# Mutating a nanobody against a cyanobacterial HAD-superfamily hydrolase

The starting design was a 116-residue nanobody (VHH) that sat against a helical patch of a HAD-superfamily hydrolase (subfamily IA, variant 1) from Cyanophyceae. All structures and binding outcomes here were computed, and none was measured.

Target, possibly one domain of the full protein: MTPSVIFLDAVGTLFGVRGTVGEIYGRFAAQAGVTVDAQRLNQAFIESFFAAPKAAFPGVVPPDLYKQELLWWKAVAARAFQDVGAFSAFTDFDAFFQILFDHFATPEPWFVYPEVPQVLQEWQQQGIRLGVVSNFDSRLHPVLAALELRDYFETVTSSTEVGAAKPESQVFLAALAKHQIAADGAWHIGDSWQDDYQGAEQAGLRGVWLNRSGKSPPGPTHTEISDLSRLALTPQ

Starting nanobody: QLQLVESGGGLVQAGGSLRLSCTASGSTTTMGWFRQGPGKEREFVAYIVTKYGIIYYADSVKGRFTISRDNAKNTLYLQMNSLKSEDTAVYYCAAVTLRNLDEYVWGKGTRVTVSS

Here is the predicted structure of the unmutated complex.
């Protein structure tokens, strides 16, 4: 079975964070004169991120999108530093956070999984069209370019630009519309069982769960791979 | 206070081209073009996130209009090709600064008229 289009998640699928977010936040905080334990900061970041409202911004038009993204992330970061007792130590948190926000738009905090470039090239050579569908902000565009991944993808669909996040069908439907293809002609591959696998299945795409860590599946899963090179396609 | 000065508007024949310019007196987070046609509300045309070069276009102009920026001159451009009568409007440059993300700063506008 060979799809016309493969959609891929970004973080955890194409590229990952070098070390942890807490380590990165901690290093930049230290440069601003604020000392925090990286492990505690990472845990506070995770809790802040998952407690936050979705970064999807329904109804926000493109000119306002950057503001919403910046403020959303600043709030996540501020809460993390508040929770570890370090927020009041900043002289100018807004200036600090802008530096941090810009850093994640560069290649430095990211690494590309080793099989990714070759697998994407092989799929293109088989005539498979490629797109990205990610719960990510508009910085996804410069990040993909900086990691030298952008040119593989015909389309990039981010949750903040659509106004809806995986597992909601709307984000998958927006990606399908850009390719002018029905859901049964497309596959979606991602590392989140709920957002990627289940979300894709509910939207009518074929879901592929990318289980890099070897966790047990949370529910029935017809297609599970340990890395992208393990996906079985029928030659065309 | 940030100042924005537009130029380049005028009368042009349908199918023709124009290039609008907008010079900013200071730093911006984002810059873009809006337009207001006769009896209509002001609408988004094209927008750039200044630092990252992330560009957005309204569907009605995609493929015909190109936004670009000269960072050294602090100047935003809108290249308008394949102009249509419905592109007739006053075109406004708009920008947001990091110090005030809630408020657009607007230029005075430049008129574009597309004749048949």
């Amino acid at each position: 079975m060979t799809p016309s289009v493969i959609f891929l998640d970004a973080v955890g699928t194409l590229f990952g964070v070098r070390g942890t977010v807490g380590e990165i936040y901690g290093r930049f905080a230290a440069q601003a004169g604020v000392t925090v334990d990286a492990q505690r900061l990472n845990q506070a970041f995770i809790e802040s991120f998952f407690a936050a409202p979705k970064a999807a911004f329904p109804g926000v038009v493109p000119p306002d999108l950057y503001k919403q993204e910046l403020l959303w992330w600043k709030a996540v970061a501020a809460r993390a530093f508040q929770d570890v007792g370090a927020f009041s130590a900043f002289t100018d948190f807004d200036a600090f956070f802008q530096i941090l926000f810009d850093h994640f738009a560069t290649p430095e905090p990211w690494f590309v999984y080793p099989e990714v470039p070759q697998v994407l090239q092989e799929w293109q050579q088989q005539g498979i069209r490629l797109g990205v569908v990610s719960n990510f902000d508009s910085r996804l565009h410069p990040v993909l370019a900086a990691l030298e991944l952008r040119d593989y993808f015909e389309t990039v669909t981010s949750s903040t630009e659509v106004g809806a996040a995986k597992p909601e069908s709307q984000v998958f439907l927006a990606a399908l519309a850009k390719h002018q293809i029905a859901a049964d002609g497309a596959w979606h591959i991602g590392d989140s069982w709920q957002d990627d696998y289940q979300g894709a299945e509910q939207a009518g795409l074929r879901g592929v769960w990318l289980n890099r860590s070897g966790k047990s599946p949370p529910g029935p899963t017809h297609t599970e791979i340990s890395d992208l090179s393990r996906l079985a396609l029928t030659p065309q | 206070q940030l100042q924005l000065v537009e130029s380049g508007g005028g009368l042009v024949q349908a199918g023709g081209s124009l290039r609008l310019s907008c010079t900013a007196s200071g730093s911006t987070t984002t810059m873009g073009w809006f337009r207001q046609g006769p009896g209509k509300e002001r609408e988004f045309v094209a927008y750039i996130v200044t630092k990252y070069g992330i560009i957005y276009y309204a569907d009605s102009v995609k493929g015909r209009f190109t936004i670009s920026r000269d960072n050294a001159k602090n100047t935003l451009y809108l290249q308008m090709n394949s102009l249509k009568s419905e592109d007739t409007a006053v075109y406004y440059c708009a920008a947001v600064t990091l110090r005030n993300l809630d408020e657009y700063v607007w230029g005075k506008g430049t008129r574009v008229t597309v004749s048949s």

Numbering runs sequentially along each chain, without an antibody scheme. The binder's Phe34, Phe44, Tyr47 and Tyr56 gathered around target Pro62 and Pro63, while its Thr29, Thr30, Val49 and Tyr52 surrounded target Tyr66. Salt bridges joined binder Lys51 to target Asp102, and the binder's own Asp102 to target Lys67.

Each mutation was made in the binder and judged against the working design, meaning the best one up to that point. Only mutations that ranked better were carried forward.

## p.Leu98Glu

Replacing Leu98 with glutamate was predicted to be helpful, and the mutation was kept. Both side chains rested against target Gln98, and binder Leu101 gained contact with target Tyr66. A polar side chain may have suited the neighbouring glutamine better, though no new hydrogen bond appeared.

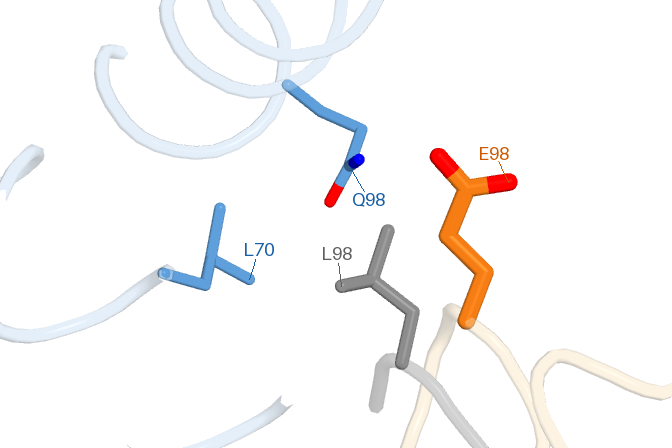
The p.Leu98Glu site, with the old side chain in gray, the new one in orange, and target Leu70 and Gln98 in blue. Only one of the repeated predictions is pictured each time, with dashes for its possible hydrogen bonds; a bond that most other predictions lack is treated as absent in the text.

## p.Tyr52Leu

Predicted affinity fell sharply with p.Tyr52Leu. The tyrosine had lain against target Phe101, Ala105 and Arg139 and hydrogen-bonded to target Asp102. Leucine retained only Ala105, and binder Leu101 lost target Tyr66. Hydrophobicity alone apparently could not replace the ring's reach and its hydroxyl.

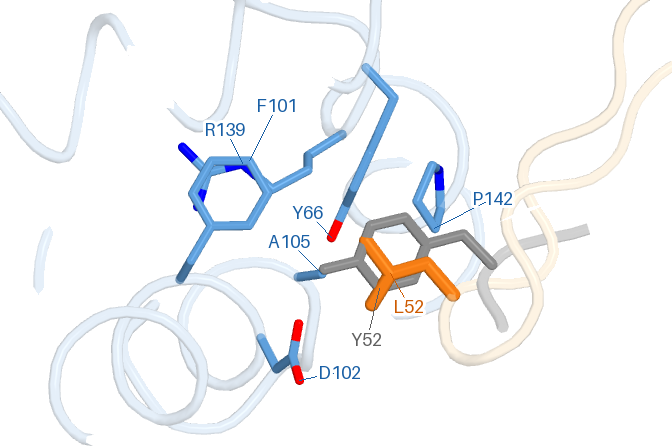
Mutation p.Tyr52Leu among target Phe101, Asp102, Ala105 and Arg139.

## p.Tyr104Leu

The p.Tyr104Leu variant ranked worse. Tyrosine had made hydrogen bonds to target Asp64 and the backbone of target Pro63, whereas leucine found no stable partner, plausibly because its side chain has no polar group. Binder Glu98 also lost contact with target Gln98.

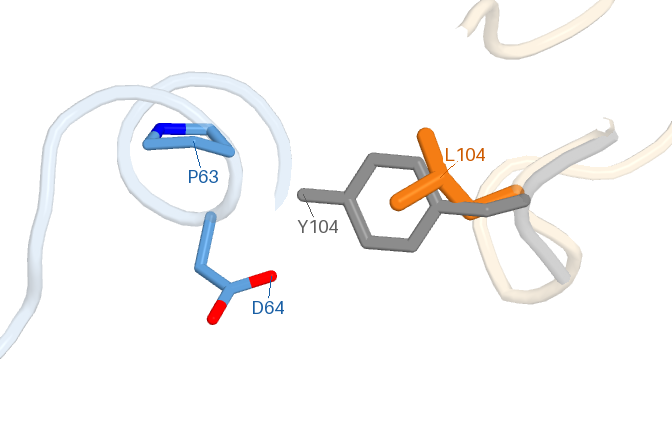
Mutation p.Tyr104Leu beside target Pro63 and Asp64.

## p.Tyr104His

Histidine at the same position was expected to enhance affinity, and it joined Glu98 in the working design. It only grazed target Pro63 and Asp64, giving up the tyrosine's hydrogen bonds. Elsewhere, binder Tyr52 gained target Pro142 and binder Tyr47 lost target Pro62. These contacts did not clearly explain the gain, but they suggested that lost hydrogen bonds were not the whole reason for leucine's result.

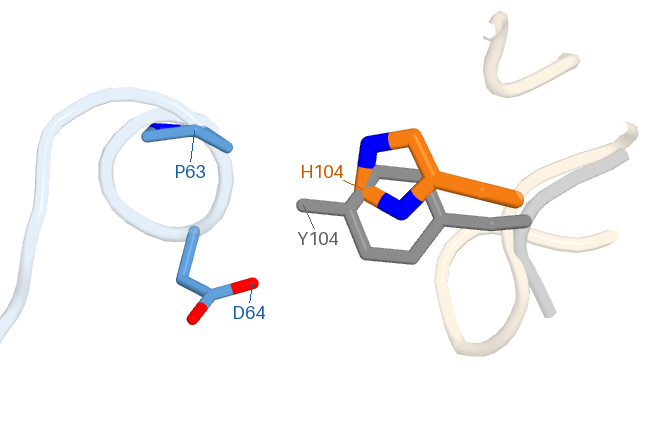
Mutation p.Tyr104His with target Pro63 and Asp64.

## p.Leu101Tyr

Swapping Leu101 for tyrosine was predicted to diminish binding. Leucine had leaned on target Tyr66 and Lys67. Tyrosine kept Lys67, reached target Leu70 and Leu71 and hydrogen-bonded to target Lys74, but left Tyr66. Target Asp102 also lost its packing with binder Lys51 and lay near the like charge of binder Glu98. Those costs may have outweighed the new contacts.

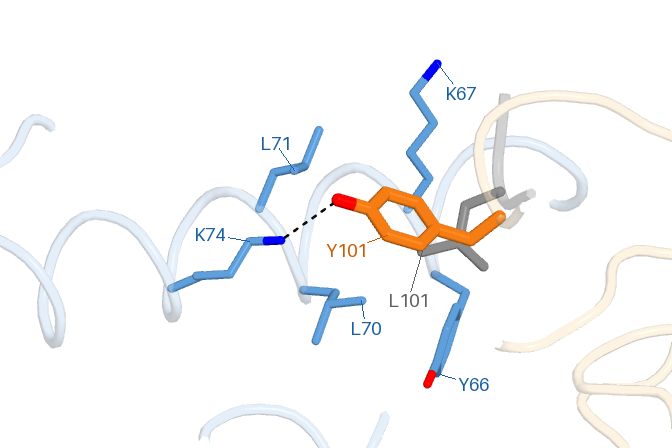
Mutation p.Leu101Tyr near target Tyr66, Lys67, Leu70, Leu71 and Lys74.

## p.Ile54Tyr

With p.Ile54Tyr, predicted affinity fell. Isoleucine had fitted against target Ser138 and Pro142, and tyrosine traded both for packing and a hydrogen bond with target His141. The compact, branched side chain probably matched this surface better.

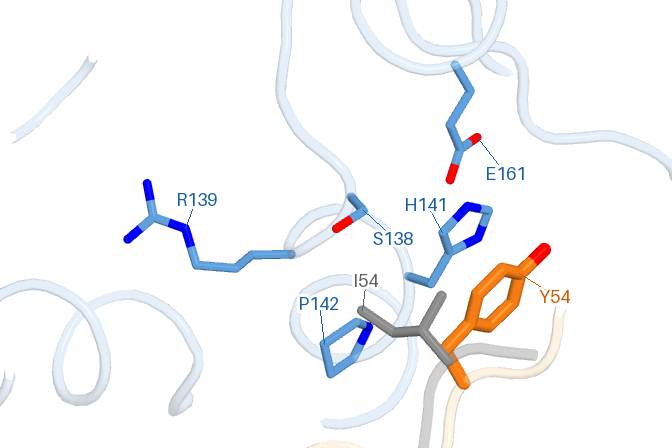
Mutation p.Ile54Tyr alongside target Ser138, His141 and Pro142.

## p.Tyr52Gly

The p.Tyr52Gly variant ranked far worse. Glycine removed the side chain that had touched target Phe101, Ala105, Arg139 and Pro142, at a position that also hydrogen-bonded to target Asp102. The nanobody could no longer be placed reliably, as might follow from losing an anchor.

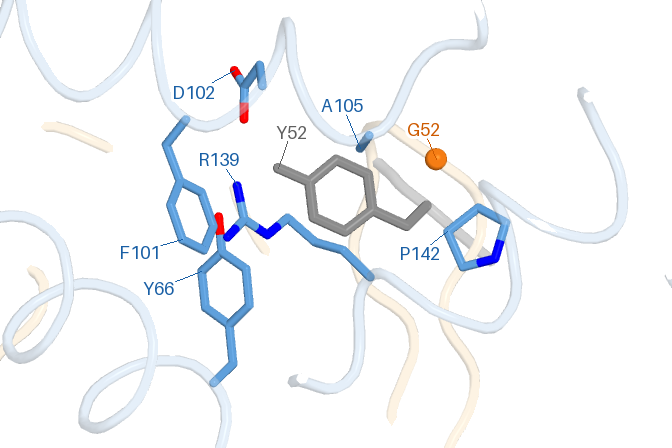
The p.Tyr52Gly site with target Phe101, Asp102, Ala105, Arg139 and Pro142.

## p.Lys51Met

Methionine in place of Lys51 was expected to reduce affinity. It still touched target Asp102 but could not form the salt bridge, and binder Tyr52 lost target Pro142. Since the two side chains are similar in size, the positive charge was probably what mattered.

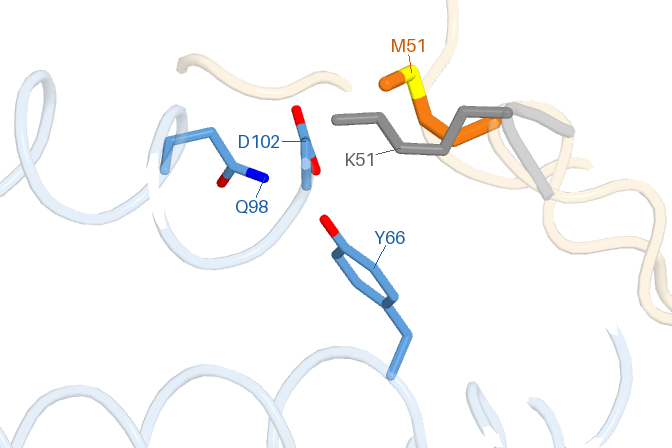
Mutation p.Lys51Met near target Tyr66, Gln98 and Asp102.

## p.Val96Arg

Predicted affinity rose with p.Val96Arg, which entered the working design alongside Glu98 and His104. Valine had made no lasting contact with the target. Arginine formed a salt bridge with target Asp64 and a hydrogen bond to the backbone of target Pro63, the partners once held by binder Tyr104. Its length and charge likely made this possible. Binder Tyr52 also picked up target Tyr66.

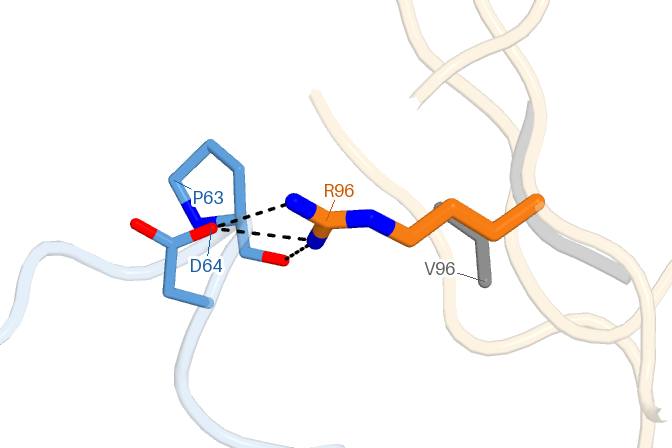
Mutation p.Val96Arg beside target Pro63 and Asp64.

## p.Leu101His

Changing Leu101 to histidine was predicted to be harmful. It exchanged target Tyr66 and Lys67 for contact with target Leu70 and a hydrogen bond to target Gln98. Binder Thr29 lost Tyr66 too, and binder Arg96 came close to the positive Lys67. As with tyrosine here, a new hydrogen bond seemed poor compensation for less packing on Tyr66 and closer like charges.

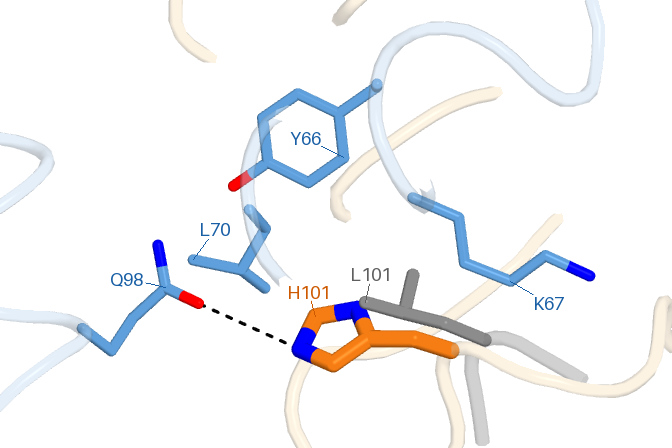
Mutation p.Leu101His among target Tyr66, Lys67, Leu70 and Gln98.

## p.Tyr47Val

Valine at position 47 ranked worse than tyrosine. It kept target Pro63 and added target Pro62, so the contacts alone did not account for the drop. Aromatic rings often stack well on proline, and valine may have lacked that fit.

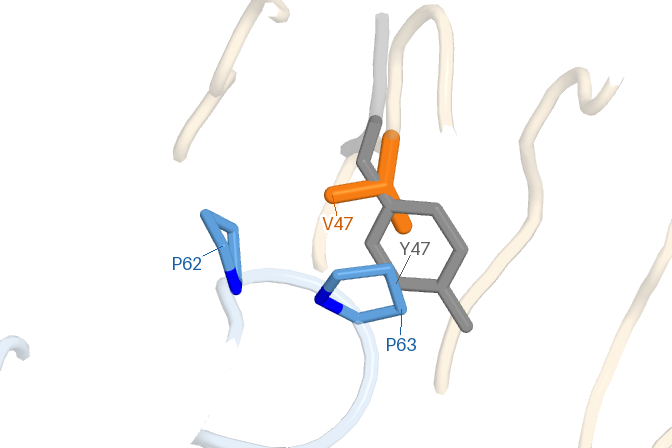
Mutation p.Tyr47Val next to target Pro62 and Pro63.

## p.Tyr52Glu

The p.Tyr52Glu mutation was predicted to diminish binding greatly. The tyrosine had by now spanned target Tyr66, Phe101, Ala105, Arg139 and Pro142, and without it no dependable binding arrangement emerged. Like leucine and glycine, glutamate lacked the ring, and it may also have been repelled by the tyrosine's hydrogen-bond partner, target Asp102.

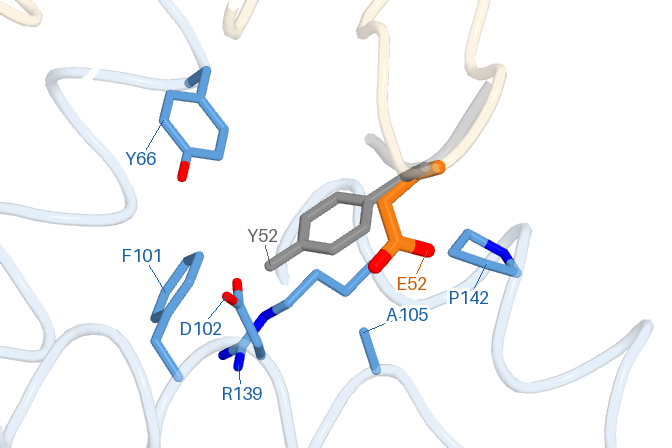
The p.Tyr52Glu variant laid onto the earlier design's pose, with target Tyr66, Phe101, Asp102 and Arg139.

## p.Arg96Asp

Predicted affinity fell steeply when Arg96 became aspartate. The salt bridge to target Asp64 and the hydrogen bond to target Pro63 vanished, with nothing stable in their place. The short acid presumably lacked the reach, and its charge was unsuited to Asp64.

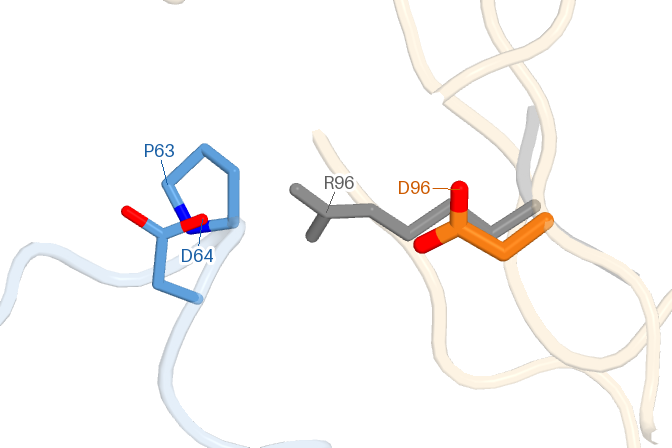
Mutation p.Arg96Asp with target Pro63 and Asp64.

## p.Val49Ser

Serine in place of Val49 was expected to reduce affinity. Valine had pressed against target Tyr66, while serine held no consistent contact. Binder Tyr52 gained packing on target Asp102, but that apparently did not make up for the lost hydrophobic cover.

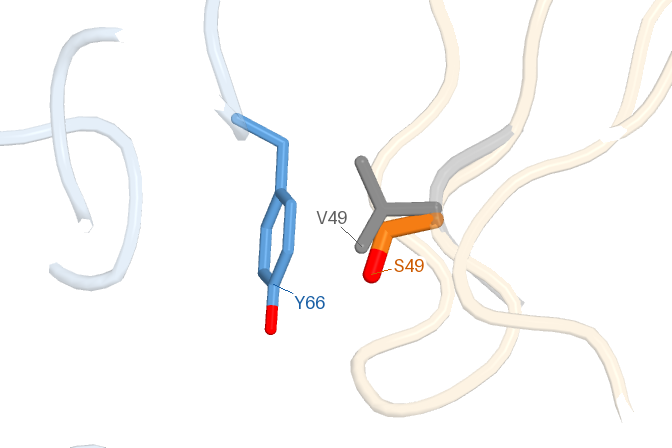
Mutation p.Val49Ser beside target Tyr66.

## The final design: p.Val96Arg, p.Leu98Glu and p.Tyr104His

The best design carried these three mutations. It ranked far better than the start, and its interface was predicted with confidence.

Final nanobody: QLQLVESGGGLVQAGGSLRLSCTASGSTTTMGWFRQGPGKEREFVAYIVTKYGIIYYADSVKGRFTISRDNAKNTLYLQMNSLKSEDTAVYYCAARTERNLDEHVWGKGTRVTVSS

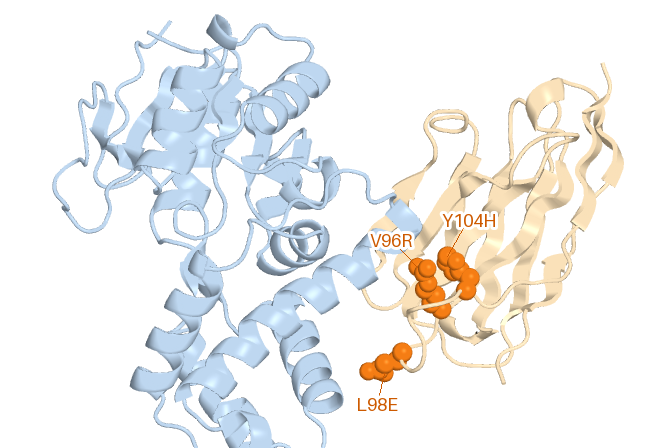
The whole final complex, with the target in pale blue, the binder in pale orange and the mutated side chains as orange spheres.

## What this target wants from a binder

Above all, the predictions favored tyrosine at binder position 52, bridging several target residues, and arginine at 96, reaching target Pro63 and Asp64. They also favored a positive Lys51 opposite target Asp102, aliphatic Val49 and Leu101 against target Tyr66, a compact Ile54 by target Ser138 and Pro142, and an aromatic Tyr47 on target Pro63. Glutamate at binder position 98 and histidine at 104 were preferred for less clear reasons.

The predictions argued against removing the binder's rings at 47 and 52, placing acids at 52 or 96, and thinning the packing around target Tyr66. They also disfavored trading existing packing at binder positions 54 and 101 for a new hydrogen bond.